# Reading a minibinder interface on a fungal BTB/POZ domain protein

The surface our binder covers is a mostly helical face of a BTB/POZ domain protein from Metarhizium acridum. Leucines, valines and phenylalanines run across it, with charged side chains among them. The binder, 64 residues long, rests on it mainly through its first and third helices.

Target: MVHAPCEARLQISEARRSGQFSDLTFVCGGQQIPAHRIIVCPQSPVIHAACIGPYREQETGIYEIKDVSFDIVRQMVEYLYTGQYEVPSPQEPDDEEKRDAISPLVFHARMFDIADTYLIKGLQSLSMANFKESVRRDLDNLVESVRERTVRHLDSSAEEVFDEITDQIPNFTKDILSSVLHEPILGRCSHCGYDKLVPVVPLQCRCKACGKGGASSL

Starting binder: SREWLYELIKEVLKDYFPEKIQKLILEEINDDSLTDEEVVKKVKGLMAFVIEFGEEAFIKFINN

The two are predicted to dock like this:
Amino acid sequence: MVHAPCEARLQISEARRSGQFSDLTFVCGGQQIPAHRIIVCPQSPVIHAACIGPYREQETGIYEIKDVSFDIVRQMVEYLYTGQYEVPSPQEPDDEEKRDAISPLVFHARMFDIADTYLIKGLQSLSMANFKESVRRDLDNLVESVRERTVRHLDSSAEEVFDEITDQIPNFTKDILSSVLHEPILGRCSHCGYDKLVPVVPLQCRCKACGKGGASSL
Amino acid sequence: SREWLYELIKEVLKDYFPEKIQKLILEEINDDSLTDEEVVKKVKGLMAFVIEFGEEAFIKFINN
């Protein structure tokens, strides 16, 4: 069970968004996130040392983060204030330049990396737990897909895993092909009962572009 | 270096497989030419392989 933010942390989170009383600014890729040293520094010995040392960060209140995407930095800051983070939606990015969404697995791994860099122990633990859950979910889906797939239609995620396995094991590919050739094609027959799958003989190809029958395979 | 990703993957593998299988999977993904996305895809594929086809089949796979 993850920790829910307390009411005081939620109110401070709203002050962060407005910029009230901010004494620290993260800069990442030309974008800025105002923050508060009293929230950030106790959670990161690395950022703490930069803020209280006789260096530029103490004077300016600016902490530059290089070679990390803005989405990762934004979620690190969200964690610092609320104790949680979320993977941005991969289907509808806010910026057209980020059309290639990072998978949830890699996002959690990147969150672990930034937490390790700045020694944010709570974020290390949370991102590890999120990574483990994401792996478990993907494995459950992949194993289920292998058991229930039909010859014609692998989902893209299972297809990518299958392709990698088959590229690396020539004899495995041969064994899989043999298994596929012995498996019957399943379909629905109104005479046998529409509610159950029965072995069928394919007579015509269905067009993938429009979904209609009558396509030639040759 | 990618040591942070391998540490994370090692912790995941401990939940699923005995140490012998963990080491074999970690050796297979130890390739600096792969992107982070390619590493996680490969680890998922290897894990799914062991789960579905068993450890003996996996060991034969990596020894070829």
């Amino acid at each position: 069970m993850v920790h829910a933010p307390c009411e005081a942390r939620l109110q401070i989170s709203e002050a962060r968004r407005s910029g009230q009383f901010s004494d620290l600014t993260f800069v990442c890729g030309g974008q800025q996130i105002p923050a508060h040293r009293i929230i950030v520094c106790p959670q990161s010995p690395v950022i703490h040392a930069a803020c209280i040392g006789p260096y530029r960060e103490q004077e300016t209140g600016i902490y530059e983060i290089k070679d990390v995407s803005f989405d990762i930095v934004r979620q690190m800051v969200e964690y610092l204030y609320t104790g949680q983070y979320e993977v941005p939606s991969p289907q509808e990015p806010d910026d057209e330049e980020k059309r290639d969404a990072i998978s949830p697995l890699v996002f959690h791994a990147r969150m672990f990396d930034i937490a390790d860099t700045y020694l944010i122990k709570g974020l290390q633990s949370l991102s590890m737990a999120n990574f483990k859950e994401s792996v478990r979910r993907d494995l459950d889906n992949l194993v289920e897909s292998v058991r229930e797939r039909t010859v014609r239609h692998l989902d893209s995620s299972a297809e990518e895993v299958f392709d990698e396995i088959t590229d690396q094991i020539p004899n495995f590919t041969k064994d899989i092909l043999s298994s596929v050739l012995h498996e019957p094609i399943l379909g629905r027959c109104s005479h046998c009962g529409y509610d159950k799958l029965v072995p069928v003989v394919p007579l015509q190809c269905r067009c993938k572009a429009c979904g209609k029958g009558g396509a030639s395979s040759l | 270096s990618r040591e942070w990703l391998y540490e994370l993957i090692k912790e995941v593998l401990k939940d699923y497989f005995p140490e012998k299988i963990q080491k074999l999977i970690l050796e297979e993904i130890n390739d600096d030419s792969l992107t982070d996305e390619e590493v996680v895809k490969k680890v998922k594929g290897l894990m799914a392989f062991v789960i579905e086809f068993g450890e003996e089949a996996f060991i034969k796979f990596i020894n070829n």

Every structure and binding effect here is a model prediction, and none is an experimental finding. Each candidate is made from the current lead and compared with it. Mutations are always in the binder, and residues numbered above 100 are the target's.

## Glu37→Asp

Glu37, in helix 3, hydrogen-bonds to target Ser103 and touches Val106. Would you call Glu37→Asp a gain or a loss for binding?

A predicted loss, and the model cannot place the binder with confidence. Aspartate keeps the charge but is one carbon shorter, perhaps too short to reach the serine.

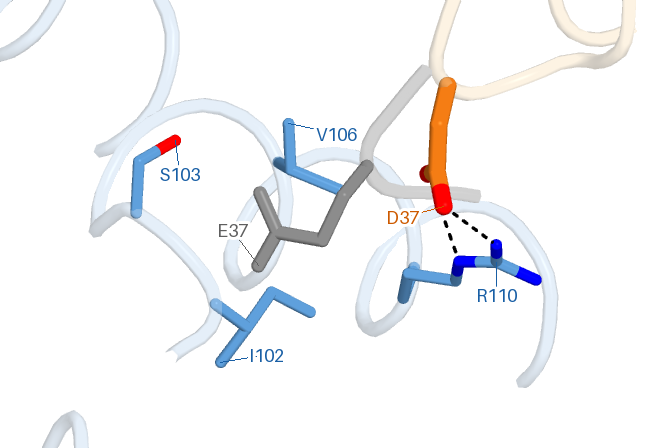
Glu37→Asp near target Ser103 and Val106, with the old side chain gray, the new one orange and target residues blue. Dashes in these pictures mark polar contacts in a single prediction; the text follows the consensus of the predictions, so the two can differ.

## Glu52→Val

Glu52, in helix 3, lies against target Val146 and forms a salt bridge with Arg147. Does Glu52→Val strengthen or weaken the complex?

It strengthens it greatly in the model, and becomes the current lead. Valine meets both Val143 and Val146, while binder Phe61 gains contact with Phe172. A compact nonpolar group probably suits this greasy spot better than a carboxylate, even at the price of a salt bridge.

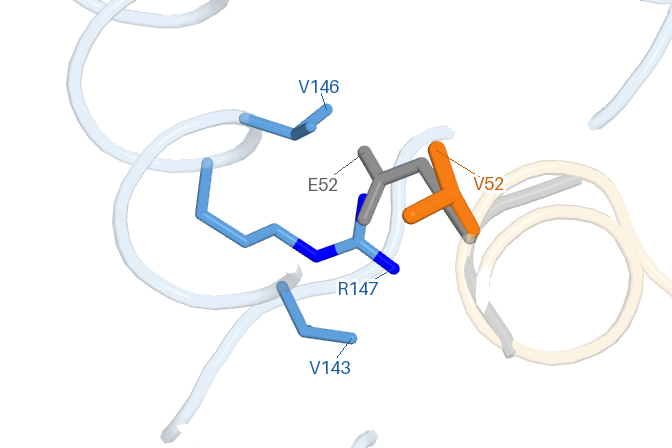
Glu52→Val beside target Val143, Val146 and Arg147, with the old binder laid onto the new pose.

## Leu46→Pro

Leu46, in helix 3, only grazes target Ile169. Does Leu46→Pro strengthen binding?

No, predicted binding stays about the same, and the lead stands. Proline makes no lasting contact, and small gains and losses occur elsewhere. Proline usually strains a helix, but leucine apparently has little to lose at the interface.

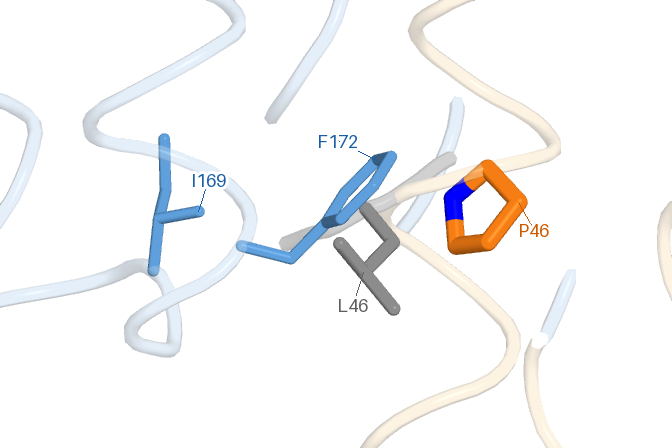
Leu46→Pro near target Ile169 and Phe172.

## Tyr16→Gln/Met47→Phe/Ala48→Phe

Tyr16 in helix 1 and Met47 in helix 3 both touch target Leu139. Met47 also meets Val135, and Ala48 meets Leu142. How is binding affected by these three mutations?

Very negatively, the model says, and no reliable pose emerges. Two adjacent new rings may overcrowd the interface, though we cannot separate that from losing the tyrosine.

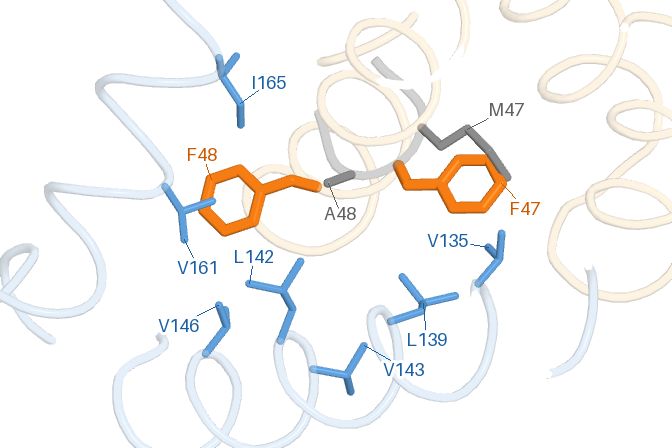
Met47→Phe and Ala48→Phe among target Val135, Leu139 and Leu142.

## Lys44→Leu

Lys44, in helix 3, rests on target Leu105 and forms a salt bridge with Asp138. With Lys44→Leu, would you expect a stronger or weaker binder?

Stronger, by prediction, and this becomes the current lead. Leucine still touches both residues and adds Leu139. Filling the space between target leucines without burying a charge seems worth more than the ion pair.

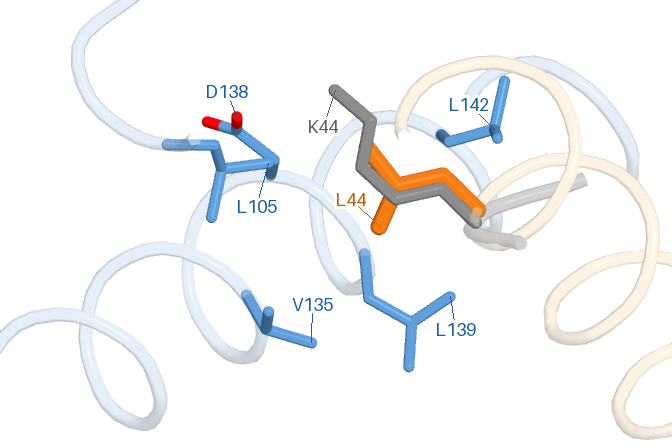
Lys44→Leu beside target Leu105, Asp138 and Leu139.

## Leu5→Val/Leu8→Val/Glu37→Gln

In helix 1, Leu5 brushes target Ala109, while Leu8 nestles among Ala109, Phe112, Met128 and Phe131. Glu37 bonds to Ser103. Is this trio a gain or a loss?

A loss in the model, with the binder shifting position. Neither valine reaches Ala109, and Gln37 trades Ser103 for the backbone of Ala101. Shorter nonpolar side chains and the lost serine bonds could each contribute.

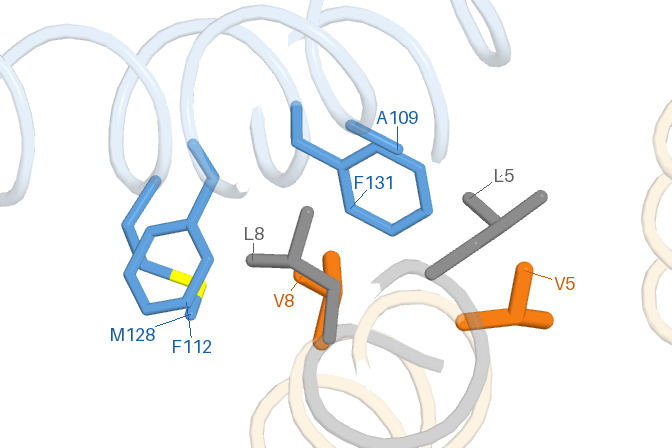
Leu5→Val and Leu8→Val near target Ala109, Phe112, Met128 and Phe131.

## Glu11→Lys/Leu44→Lys/Phe53→Met

Glu11 touches target Met128, Leu44 meets Leu105, Asp138 and Leu139, and Phe53 rests on Ile176. Do these mutations strengthen or weaken the complex?

They are predicted to weaken it greatly, and the pose moves. Lys11 keeps Met128, Lys44 regains its salt bridge but loses Leu139, and Met53 hardly reaches Ile176. Undoing the helpful leucine probably explains part of the drop.

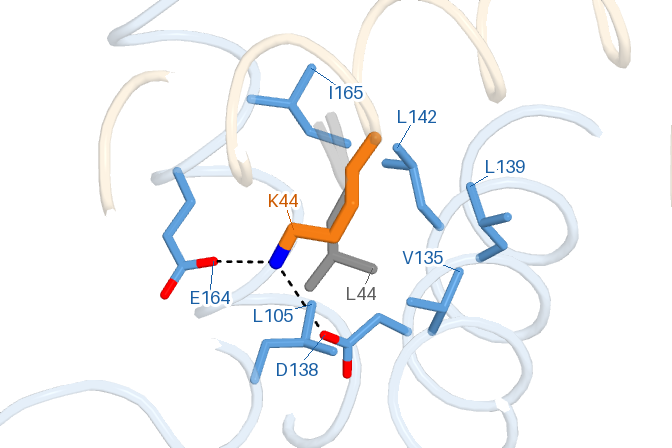
Leu44→Lys near target Leu105, Asp138 and Leu139.

## Glu37→Asn/Gly45→Pro/Ile51→Leu

Along helix 3, Glu37 bonds to target Ser103, Gly45 skims Leu142, and Ile51 touches Leu139 and Val143. Does this combination strengthen binding?

No, computed binding gets weaker. Asn37 bonds to Arg110 in place of Ser103, Pro45 makes only glancing contacts, and Leu51 keeps the same partners. Binder Leu44 also loses Leu139. The missing serine bonds and the proline are both suspects.

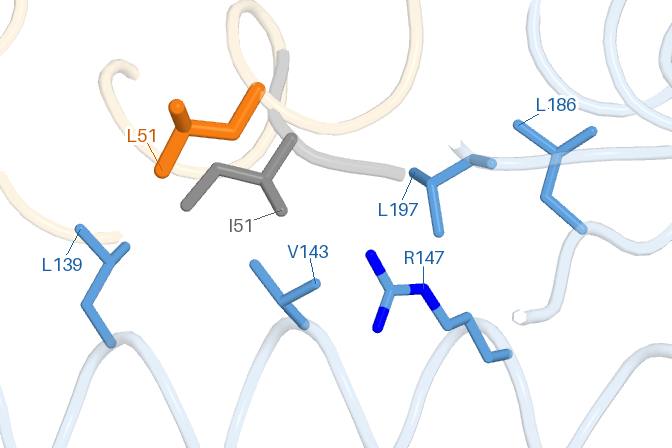
Ile51→Leu beside target Leu139 and Val143.

## Tyr16→Phe

Tyr16 leans on target Leu139. How is binding affected by Tyr16→Phe, which removes only a hydroxyl?

Negatively, according to the prediction. Phenylalanine still touches Leu139, so the contacts do not explain the loss.

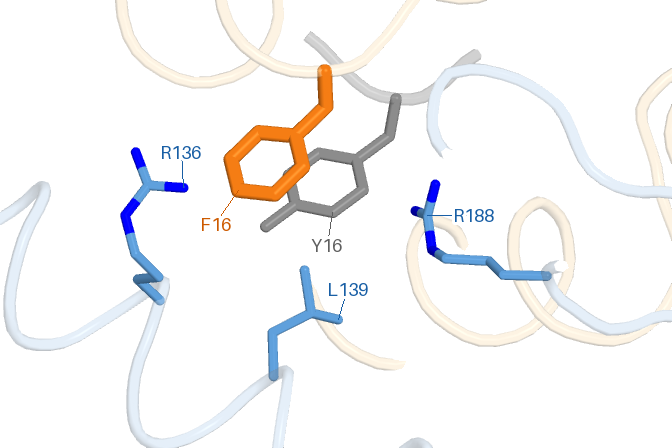
Tyr16→Phe near target Arg136, Leu139 and Arg188.

## Ile9→Thr/Glu11→Asp/Val52→Phe

Ile9 brushes target Phe131, Glu11 touches Met128, and Val52 sits against Val143, Val146 and Arg147. Would these mutations give a stronger or weaker binder?

Much weaker, the model predicts. Asp11 gains a salt bridge with Lys132, but Thr9 loses contact and Phe52 loses Val143. The binder shifts, breaking Glu37's bonds to Ser103 and bringing Glu7 near the like-charged Asp116. The ring may be too bulky, though it is not tested alone.

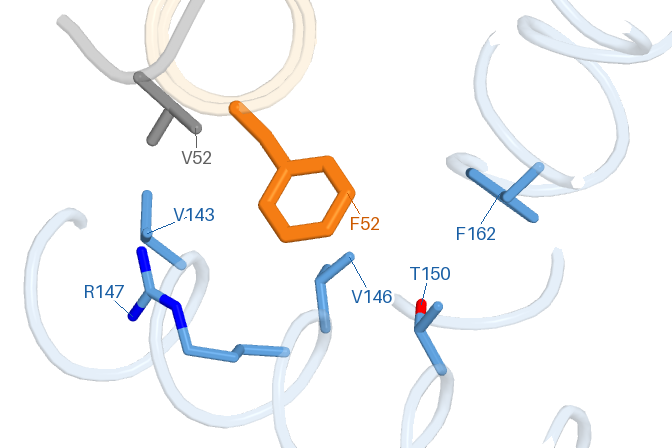
Val52→Phe beside target Val143, Val146 and Arg147.

## Glu56→Pro

Glu56, in helix 4, has no persistent contact with the target. Is Glu56→Pro a gain or a loss?

A wash in the prediction, so the lead is unchanged. Proline also stays clear of the target, which probably explains the indifference.

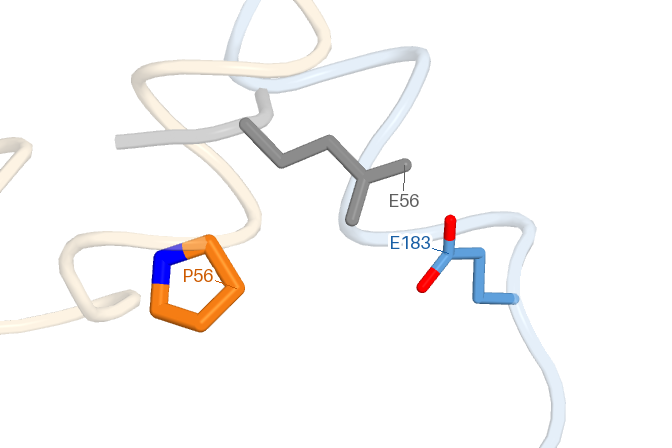
Glu56→Pro with target Glu183.

## Val12→Ala

Val12, in helix 1, touches target Phe131, Lys132 and Val135. Does Val12→Ala strengthen or weaken the complex?

It does neither in the model, and valine stays. Alanine keeps only Phe131, suggesting that the other contacts are dispensable.

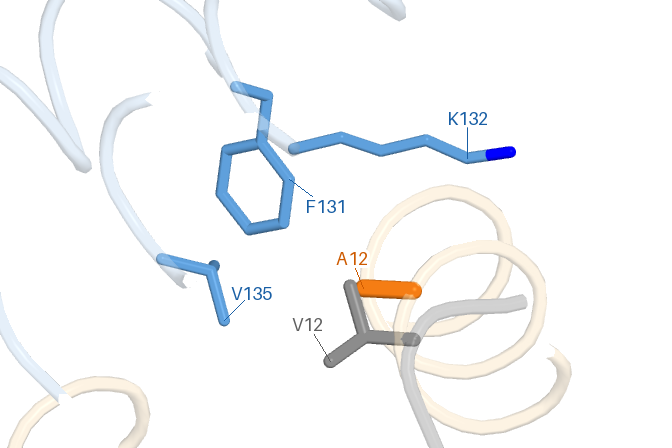
Val12→Ala beside target Phe131, Lys132 and Val135.

## Trp4→Ile/Leu8→Tyr/Glu37→Met

Trp4 covers target Ala109, Arg110 and Asp113, Leu8 sits in the patch around Phe112 and Phe131, and Glu37 bonds to Ser103. Do these mutations strengthen binding?

No, predicted binding gets far weaker. Ile4 touches Phe112 and Asp113, Tyr8 adds hydrogen bonds to Ser127 and the Met128 backbone, and Met37 touches Ser103 without bonding. The binder moves, and its Asp15 loses a salt bridge to Lys132. The new bonds apparently cannot offset the disturbed fit.

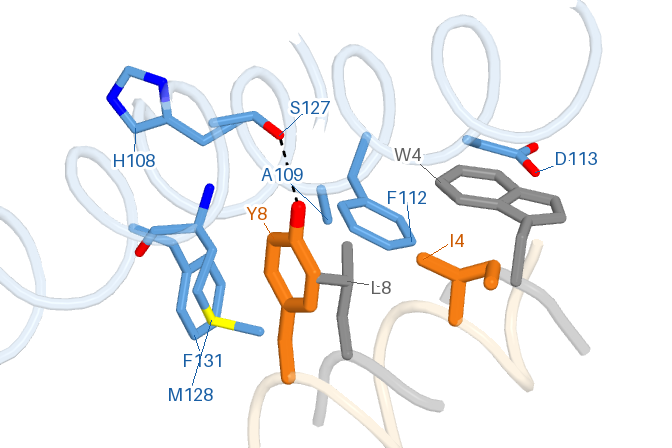
Trp4→Ile and Leu8→Tyr near target Phe112, Asp113, Ser127 and Met128.

## Val12→Gln

Val12 lies against target Phe131, Lys132 and Val135. How is binding affected by Val12→Gln?

Negatively, in the model. Glutamine loses Val135, and binder Leu44 loses Asp138. Alanine gives up Val135 without penalty, so the likelier trouble is a longer, polar side chain beside Phe131.

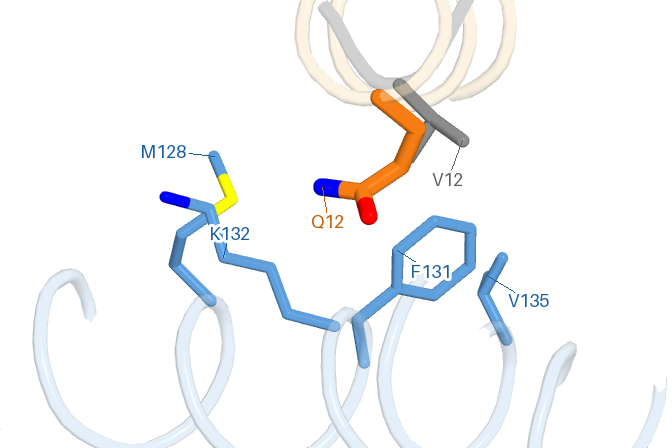
Val12→Gln beside target Phe131, Lys132 and Val135.

## Leu44→Tyr

Leu44 fits against target Leu105, Asp138 and Leu139. Would Leu44→Tyr make a stronger or weaker binder?

Far weaker, as computed. Tyrosine keeps Leu105 but trades the other two for Leu142, and the binder shifts. The rigid ring is probably too large for this space.

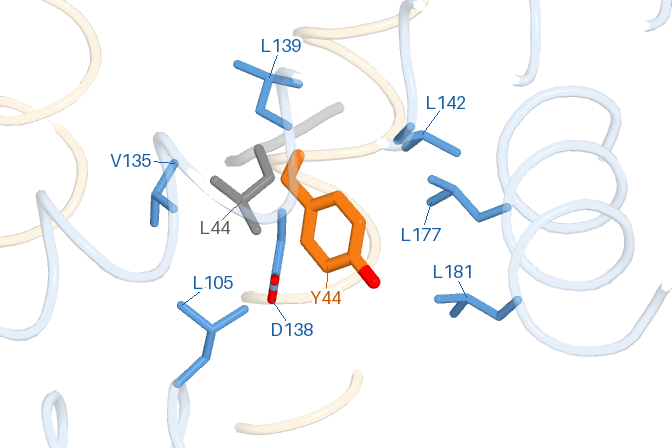
Leu44→Tyr among target Leu105, Asp138, Leu139 and Leu142.

## Leu44→Trp

Take the same leucine, beside target Leu105, Asp138 and Leu139. Is Leu44→Trp a gain or a loss?

A large predicted loss, with no dependable pose. Taken with tyrosine, this suggests that the site wants nonpolar character within a size limit.

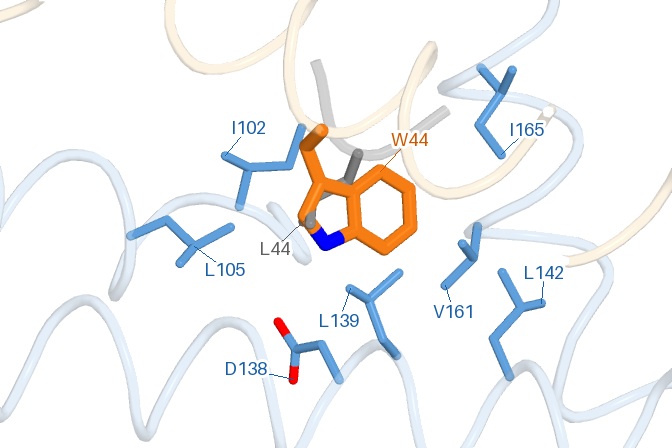
Leu44→Trp near target Leu105, Asp138, Leu139 and Leu142.

## Leu8→Phe/Ala48→Leu/Phe53→Met

Leu8 touches target Ala109, Phe112, Met128 and Phe131, Ala48 meets Leu142, and Phe53 meets Ile176. Do these mutations strengthen or weaken the complex?

They weaken it sharply in the model, which finds no convincing placement. Added bulk at 8 and 48 may prevent a close fit, but losing the ring at 53 could matter too.

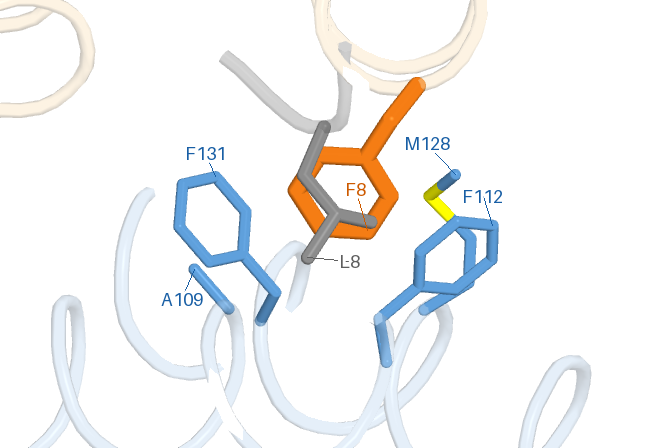
Leu8→Phe among target Ala109, Phe112, Met128 and Phe131.

## Ser1→Ala/Trp4→Met/Gly45→Ala

Ser1, at the binder's tip, makes no lasting contact. Trp4 covers target Ala109, Arg110 and Asp113, and Gly45 skims Leu142. Does this combination strengthen binding?

Yes, predicted binding strengthens, giving a new lead. Ala1 grazes Asp113, Met4 lies on Phe112, Asp113 and Asp116, and Ala45 reaches Ile169 and Thr173. Binder Leu5 and Phe49 gain Phe131 and Val180, respectively. Flexible methionine and helix-favoring alanine may seat the binder better, but none can be credited alone.

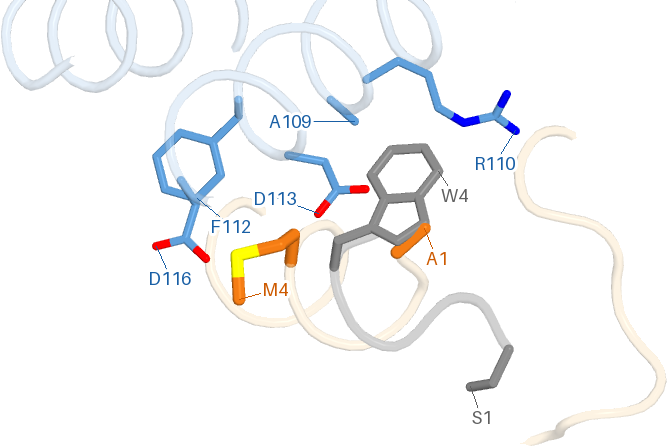
Ser1→Ala and Trp4→Met near target Phe112, Asp113 and Asp116.

## What this target wants

The best design carries Ser1→Ala/Trp4→Met/Lys44→Leu/Gly45→Ala/Glu52→Val. It is predicted to bind far better than the start, with a confidently modelled interface.

Final binder: AREMLYELIKEVLKDYFPEKIQKLILEEINDDSLTDEEVVKKVLALMAFVIVFGEEAFIKFINN

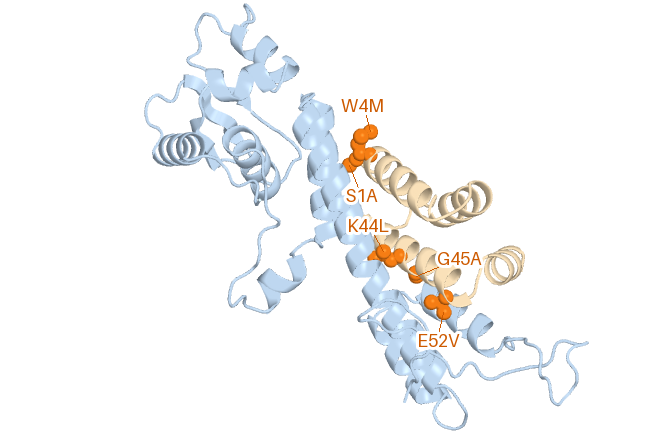
The final complex, with the target pale blue, the binder pale orange and side chains that differ from the start as orange spheres.

The predictions favor modestly sized nonpolar side chains along helix 3. The clearest cases are Val52 against target Val143 and Val146, and Leu44 against Leu105 and Leu139, each preferred to a salt bridge. Binder Met47, Ala48 and Ile51 continue that strip, while Ala45, Phe49, Phe53 and Phe61 cover the target from Ile169 to Val180.

On helix 1, they favor Met4 and Leu8 near target Phe112, a small nonpolar residue at 12, and tyrosine at 16. Polar contacts remain from binder Glu37 to Ser103, Asp15 to Lys132 and Asp36 to Arg110. Every candidate replacing Glu37 fares worse, though only aspartate is tested alone.

The predictions argue against large rings at binder position 44 and glutamine at 12. Extra bulk at 8, 47, 48 or 52 also looks unwise, although that evidence comes only from combined mutations.